# Changes to a minibinder against a cupin domain protein

The starting design was a helical minibinder of 65 residues, modelled against a cupin domain protein from Eubacteriales.

Starting design: SVYEEAQRIYREALRQGKSLQEAYDLVFEFINSVQNQKLSDADQRKVTRFLVEARDDIEAYRASQ

Target: MYKYAGKILDLPLDTENNFIENSEKRIVFGPNGRFWDNNVMRSFTLHPMVKSVVHSHKWSHLMICLYGQGQFVVGDDVVDVEQGVWAYIPPDVPHYFVNHSEDKDFTFLCIVPPEGEVNPLQPL

Structure prediction before any mutation:
């Protein structure tokens, strides 16, 4: 069995730095033994009807939907998101994420530099 | 509404002579402080749009320097 491969859902839940209620957060790649020293790839699963809070940071976000459907609200724009949709969120742009489904999870990857992992709701 | 209060905070900060960035930061802190109360979809869209407009004012000012 190849030791540097696995399912995202088998990775540990990160409950310490997850500020989205009714969601699951997992570190996929990043520092501290996760094969990527200069960035952090997070997996977020938003359960049905979850809406994250509005936030912004001085760093950008790279977003890719893995499963389900939802929306990335980025500034004045609403991006309808389904499997395989990507989005770039520039620095300092207010944004939030929505799962409008009543019964299905919405899972996406979010890539930030390491400083973006500490407190996503902190004012800049 | 949360949106109306955010507008009031922004306008008052500017009236007191604060910079565009300072006014933006105050509004952002206010919005963060109330988001635990779970805003309606409409209100969340409005406050997000307001933050975009305030950010755009900062960018326009910087571009004019």
């Amino acid at each position: 069995m190849y030791k540097y491969a696995g399912k995202i859902l088998d990775l540990p839940l990160d409950t310490e730095n997850n500020f989205i209620e009714n969601s699951e957060k997992r570190i996929v790649f990043g520092p501290n033994g996760r094969f990527w020293d200069n960035n952090v790839m997070r997996s977020f699963t938003l359960h049905p009807m979850v809406k994250s809070v509005v936030h912004s940071h001085k760093w950008s976000h790279l977003m890719i939907c893995l499963y389900g459907q939802g929306q990335f609200v980025v500034g004045d724009d609403v991006v309808d998101v389904e499997q395989g949709v990507w989005a770039y969120i520039p620095p300092d742009v207010p944004h939030y994420f929505v799962n409008h489904s009543e019964d299905k999870d919405f899972t996406f990857l979010c890539i930030v530099p390491p400083e973006g992992e500490v407190n996503p709701l902190q004012p800049l | 509404s949360v949106y109306e209060e955010a507008q009031r905070i922004y306008r008052e900060a500017l009236r007191q002579g604060k910079s565009l960035q300072e006014a933006y930061d105050l509004v952002f802190e206010f919005i963060n402080s109330v988001q635990n109360q779970k805003l309606s979809d409409a209100d969340q869209r409005k406050v997000t749009r307001f933050l975009v407009e305030a950010r755009d004012d900062i960018e326009a000012y910087r571009a004019s320097q």

The binder's third helix lay across target Val54, Gly75, Pro94 and Tyr96, with salt bridges to target Lys51 and Asp76. The preceding loop followed the target backbone from Lys51 to Val54, and the second helix reached target His55. All structures and outcomes here were computed, and none was measured.

## Phe28Gln and Ile31Leu

In the binder's second helix, Phe28 rested on target His55 and Pro123, while Ile31 had no steady contact. The predicted verdict on this mutant was a greatly impaired binder. No reliable pose emerged, leaving the cause unclear, and neither change was kept.

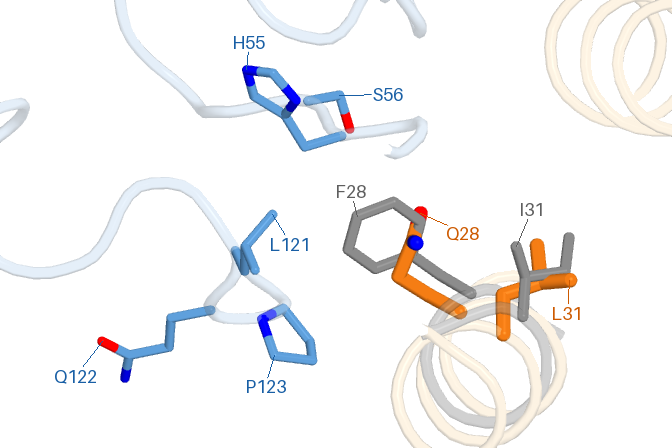
Phe28Gln and Ile31Leu laid onto the earlier pose near target His55 and Pro123, with old side chains gray, new ones orange and target residues blue. These views use one predicted model apiece and draw its polar contacts as dashes; a bond that most other predictions lack is treated as absent in the text.

## Phe28Gln, Gln35Asn and Gln37Ser

Phe28Gln returned with two changes in the binder's loop, where Gln35 touched target Val53 and Val54, hydrogen bonding to the latter's backbone, and Gln37 had no steady partner. This mutant was predicted to bind more readily and became the best design so far.

Gln28 stayed against target His55 and bonded to the Val54 backbone, which Asn35 released. Binder Tyr24, Ile31 and Asn32 gained contacts with target Ser56, Val54 and Leu121, respectively. Closer engagement of the second helix may have helped, and the effect of Gln28 apparently depended on the accompanying changes.

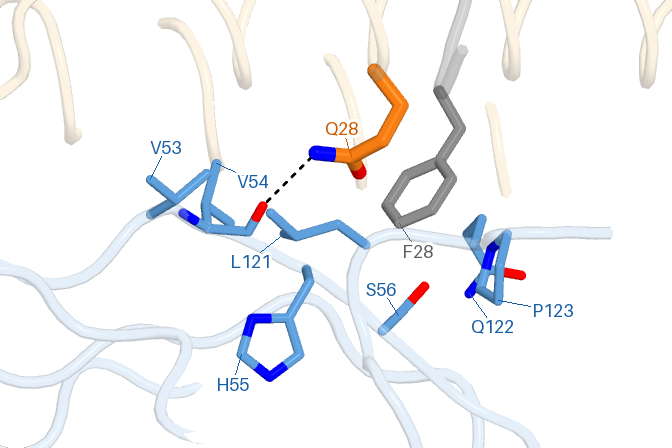
Phe28Gln beside target Val54, His55 and Ser56.

## Arg49Leu and Leu51Ile

In the third helix, Arg49 formed a salt bridge with target Asp76, and binder Leu51 lay against target Val54 and Pro94. Judged against the best design so far, the pair sharply diminished predicted binding. The pose was unresolved, but lost charge pairing or awkward branching in isoleucine could have contributed.

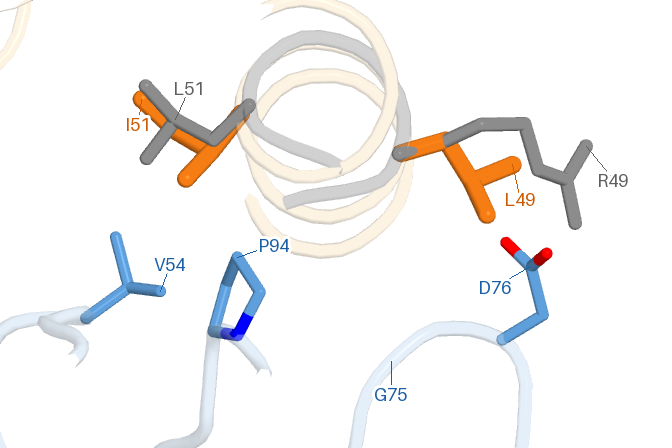
Arg49Leu and Leu51Ile laid onto the earlier pose near target Val54, Asp76 and Pro94.

## Asn36Thr and Gln44Phe

Loop residue Asn36 bonded to the backbone of target Lys51 and Ser52 and touched Val53. Gln44, in the third helix, bonded to the target Ser52 backbone and touched Tyr96. The computed verdict was a much weaker binder, with no dependable pose. Phenylalanine cannot replace glutamine's hydrogen bond, and threonine has less reach than asparagine, so either might have been responsible.

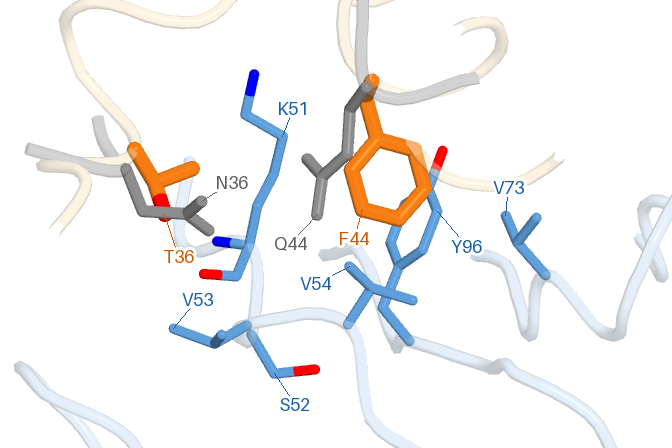
Asn36Thr and Gln44Phe laid onto the earlier pose near target Lys51, Ser52 and Tyr96.

## Val47Ile and Arg55Phe

Along the third helix, Val47 grazed target Val54, and binder Arg55 leaned on target Asp92. With these changes the binder was expected to bind more readily, and both were carried forward.

Each new side chain kept the same partner, while binder Thr48 gained contact with target Gly75. The helix may have settled more snugly, although such similar contacts explained little.

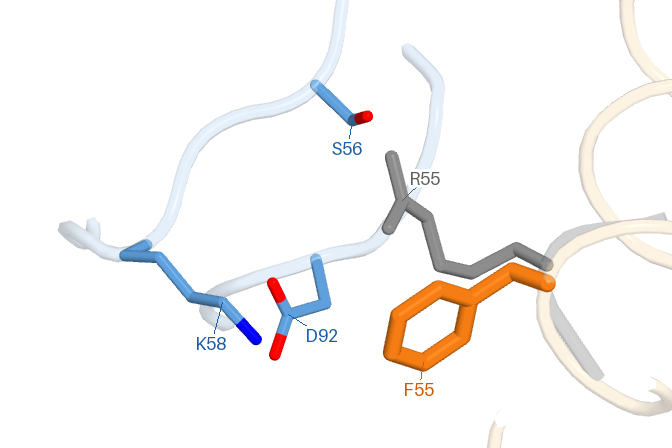
Arg55Phe near target Ser56, Lys58 and Asp92.

## Leu39Val and Gln44Arg

The backbone of loop residue Leu39 bonded to target Lys51. Binder Gln44 touched target Lys51 and Tyr96 and bonded to the Ser52 backbone. Compared with the best design so far, the mutant showed diminished predicted binding.

Arg44 retained glutamine's contacts, but Val39 disengaged. Binder Asn36 lost its bond to target Ser52, and binder Thr48 left target Tyr96, suggesting a loosening that spread beyond the changed positions.

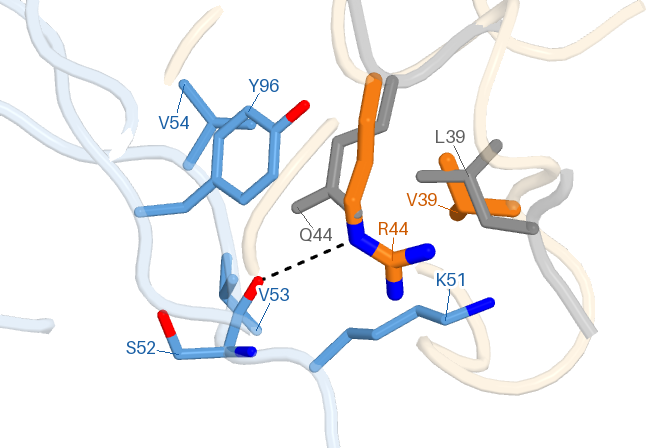
Leu39Val and Gln44Arg near target Lys51, Ser52 and Tyr96.

## Asn36Ser and Gln44Met

These changes replaced two binder amides that both hydrogen bonded to the target Ser52 backbone. The predicted verdict was a greatly improved binder, which became the best design so far.

Met44 lay against target Lys51, Val54 and Tyr96. Binder Ser36 touched target Lys51, binder Ser37 bonded to that lysine's backbone, and binder Asp41 gained a hydrogen bond to target His100. Flexible, nonpolar methionine plausibly suited the valine, the aromatic ring and lysine's hydrocarbon stem, while serine may have let the loop resettle. Their contributions could not be separated.

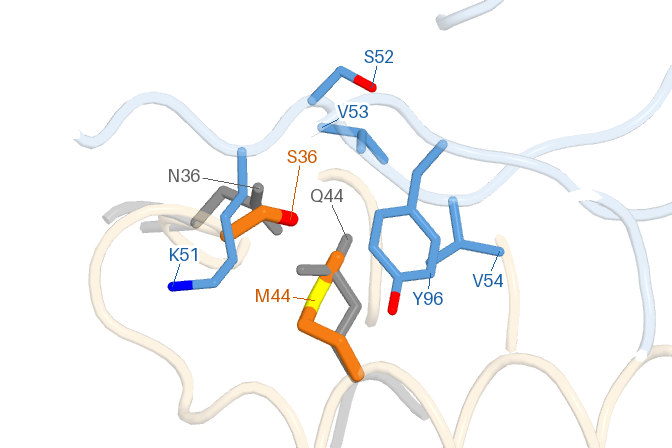
Asn36Ser and Gln44Met beside target Lys51, Val54 and Tyr96.

## Gln28Arg, Asn32Met and Ser36Met

Binder Gln28 held the target Val54 backbone and touched His55, while binder Asn32 and Ser36 touched target Leu121 and Lys51, respectively. The mutant was modelled to bind far less readily.

Arg28 bonded to the target Ser56 backbone instead, Met32 kept its partner, and Met36 spread over target Ser52 to Val54. Binder Leu51 lost target Val54, so the longer side chains may have disturbed the fit despite adding contacts elsewhere.

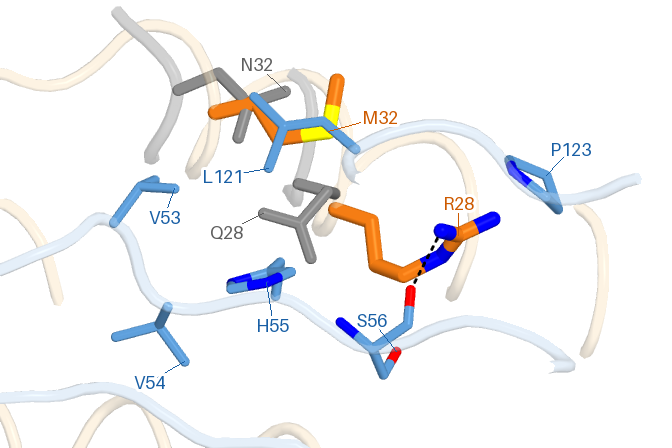
Gln28Arg and Asn32Met near target Val54, Ser56 and Leu121.

## Ser36Leu and Asp41Asn

Binder Ser36 touched target Lys51, and Asp41, early in the third helix, paired with that lysine's charge and bonded to target His100. Against the best design so far, these changes greatly diminished computed binding.

Leu36 moved onto target Ser52 and Val53, Asn41 only brushed target Lys51 and Tyr96, and binder Ser37 lost its hydrogen bond. Removing the charge, crowding the loop, or both probably weakened the hold around the lysine.

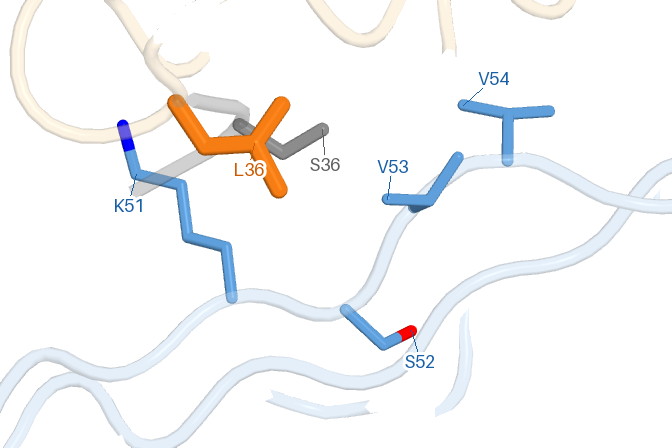
Ser36Leu alongside target Lys51, Ser52 and Val53.

## Gln21Glu and Asn32Gln

In the second helix, Gln21 had no steady partner and Asn32 touched target Leu121. The verdict was a binder predicted to be impaired. Gln32 kept that contact and bonded to target His55, but binder Gln28 lost its packing there. That exchange, or the added negative charge, may have been unfavorable.

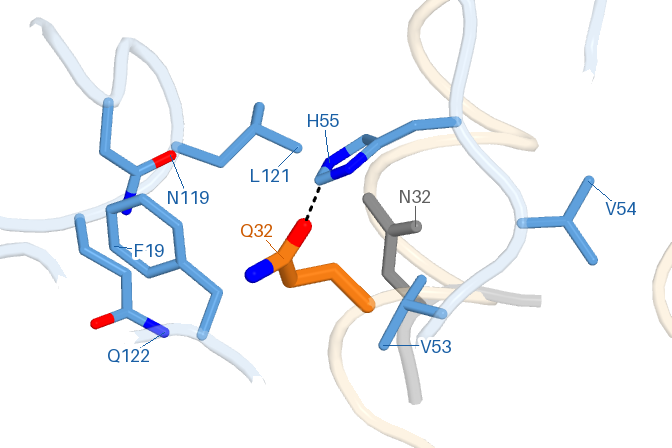
Asn32Gln near target His55 and Leu121.

## Ser36Asp, Leu51Val and Arg62Glu

Binder Ser36 touched target Lys51, and binder Leu51 covered target Val54 and Pro94. Arg62, late in the third helix, sat near the like charge of target Lys58. This mutant was predicted to bind much less readily and could not be placed reliably. Any relief of repulsion was perhaps outweighed by a charged loop residue or valine's shorter reach.

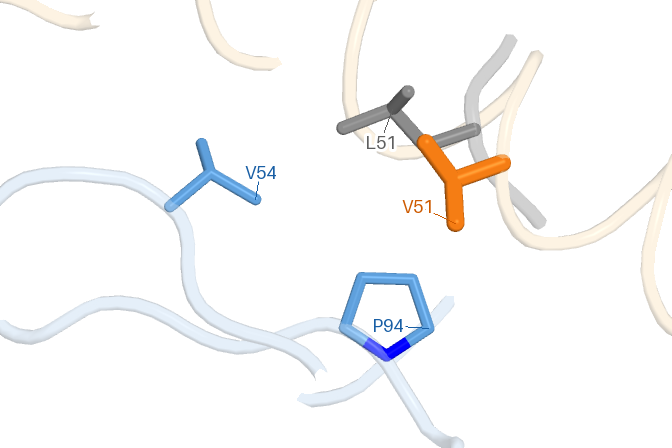
Leu51Val beside target Val54 and Pro94.

## Thr48Phe and Arg49Lys

Midway along the third helix, Thr48 nestled against target Val54, Gly75 and Pro94, while binder Arg49 paired with target Asp76. Relative to the best design so far, predicted binding was greatly diminished.

Phe48 additionally reached target Val73, His95 and Tyr96, but the pose shifted and binder Ser36 and Ser37 left target Lys51. Lys49 made no salt bridge despite its charge. The bulky ring may have levered the binder out of position.

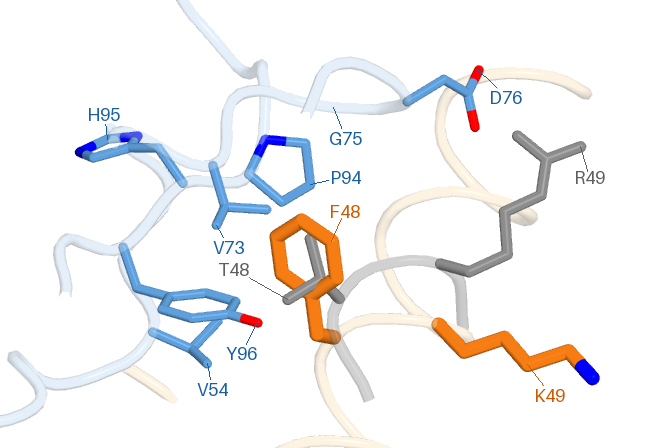
Thr48Phe and Arg49Lys near target Gly75, Asp76, Pro94 and Tyr96.

## Glu29Gln and Ser64Ala

Neither Glu29 in the second helix nor Ser64 in the third had a steady target contact. The computed verdict was a roughly equivalent binder, and the changes were not kept. The replacements also lacked partners, which probably explained their small effect.

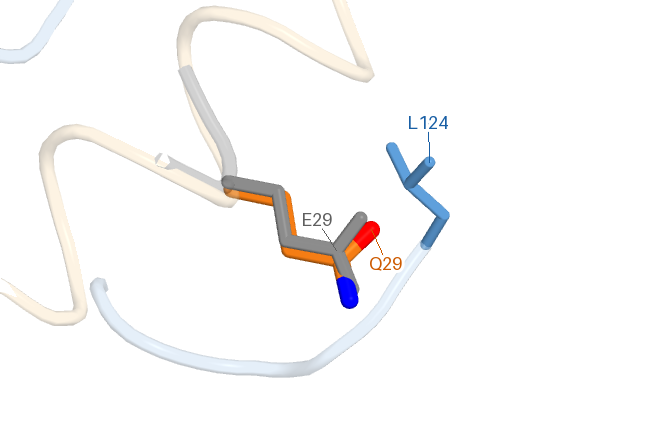
Glu29Gln with target Leu124.

## Met44Asp and Leu51His

Binder Met44 and Leu51 shared target Val54, with the former also touching target Lys51 and Tyr96 and the latter Pro94. The mutant was expected to bind far less readily. No trustworthy pose was found, possibly because polar side chains would have to shed water against a largely nonpolar surface.

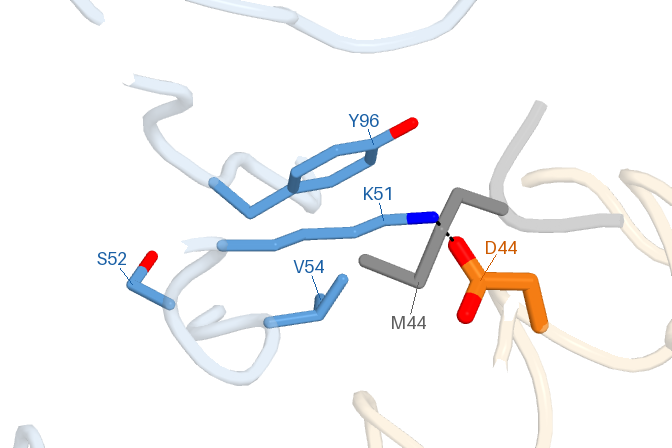
Met44Asp near target Lys51, Val54 and Tyr96.

## Gln28Met, Thr48Tyr and Arg49Ala

Binder Gln28 bonded to the target Val54 backbone, binder Thr48 sat by target Gly75 and Pro94, and binder Arg49 paired with target Asp76. Judged against the best design so far, the changes sharply reduced modelled binding.

Tyr48 bonded to the target Gly75 and Pro94 backbones, Met28 touched target His55 and Ser56, and Ala49 had no partner. The pose shifted and the loop released target Lys51, again suggesting that a ring at position 48, the lost salt bridge, or both unseated the binder.

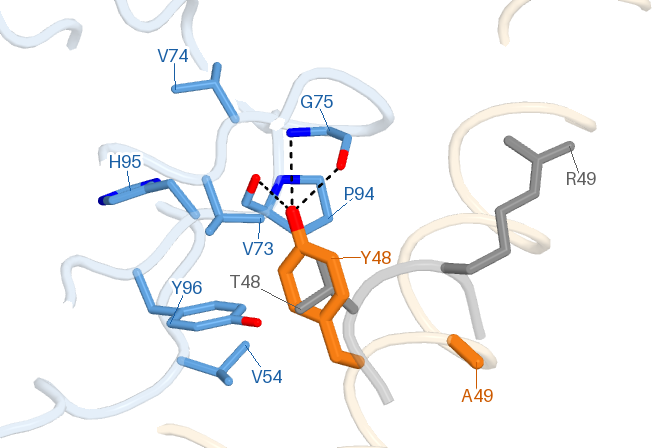
Thr48Tyr and Arg49Ala near target Gly75, Pro94 and Tyr96.

## Met44Ile and Arg62Glu

Binder Met44 lay among target Lys51, Val54 and Tyr96, and binder Arg62 was close to target Lys58. The predicted verdict was a severely impaired binder without a reliable pose. Branched isoleucine may have lacked methionine's reach, but Arg62Glu had now appeared in two poor mutants and could also have been harmful.

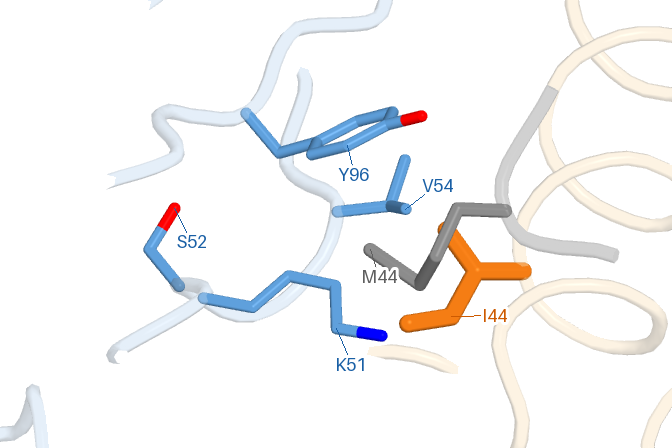
Met44Ile beside target Lys51, Val54 and Tyr96.

## Gln28Arg, Asn32Arg and Phe55Met

Binder Gln28 engaged target Val54 and His55, while binder Asn32 and Phe55 rested on target Leu121 and Asp92, respectively. The mutant was predicted to bind much less readily.

Arg28 bonded to the target Ser56 and Pro120 backbones, Arg32 kept its partner, and Met55 only skimmed target Ser56 and Asp92. Losing the bond to target Val54, as in the other Arg28 mutant, may have mattered, as may the thinner packing at position 55.

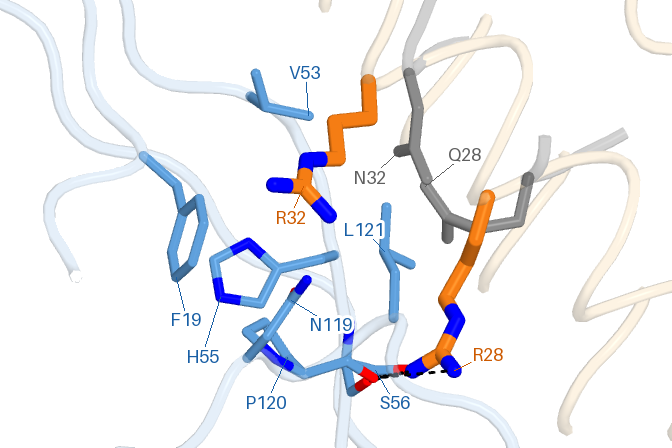
Gln28Arg and Asn32Arg near target Ser56, Pro120 and Leu121.

## The final design and what the predictions favor

The best design overall was the Asn36Ser and Gln44Met mutant, which also carried Phe28Gln, Gln35Asn, Gln37Ser, Val47Ile and Arg55Phe. It had a confidently modelled interface and was predicted to bind far better than the start.

Final design: SVYEEAQRIYREALRQGKSLQEAYDLVQEFINSVNSSKLSDADMRKITRFLVEAFDDIEAYRASQ

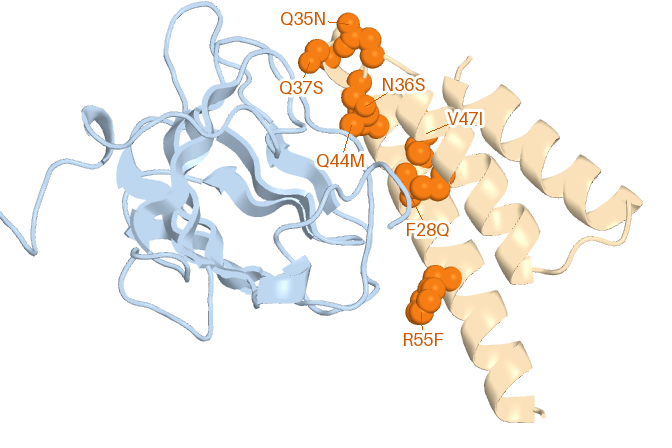
The final complex, with the target pale blue, the binder pale orange and side chains that differ from the start as orange spheres.

Because changes always came in groups, preferences at single positions remain inferences. The predictions favor a third helix fitted closely to target Val54, Gly75, Pro94 and Tyr96, with flexible methionine at binder position 44, compact threonine at 48, and nonpolar leucine and valine at 51 and 52. Around that patch they favor aspartate at 41 for target Lys51 and His100, arginine at 49 for target Asp76, and phenylalanine at 55 against target Asp92. They also favor glutamine at 28 for the target Val54 backbone, and a loop that holds target Lys51 through small serines at 36 and 37 and the backbone at 39.

The predictions disfavor combinations that put rings at 48, arginine at 28, bulky or acidic residues at 36, or charged, aromatic or branched residues at 44, as well as those that replace leucine at 51 or break either salt bridge. Extra contacts brought no predicted benefit when they cost the binder its hold on target Lys51.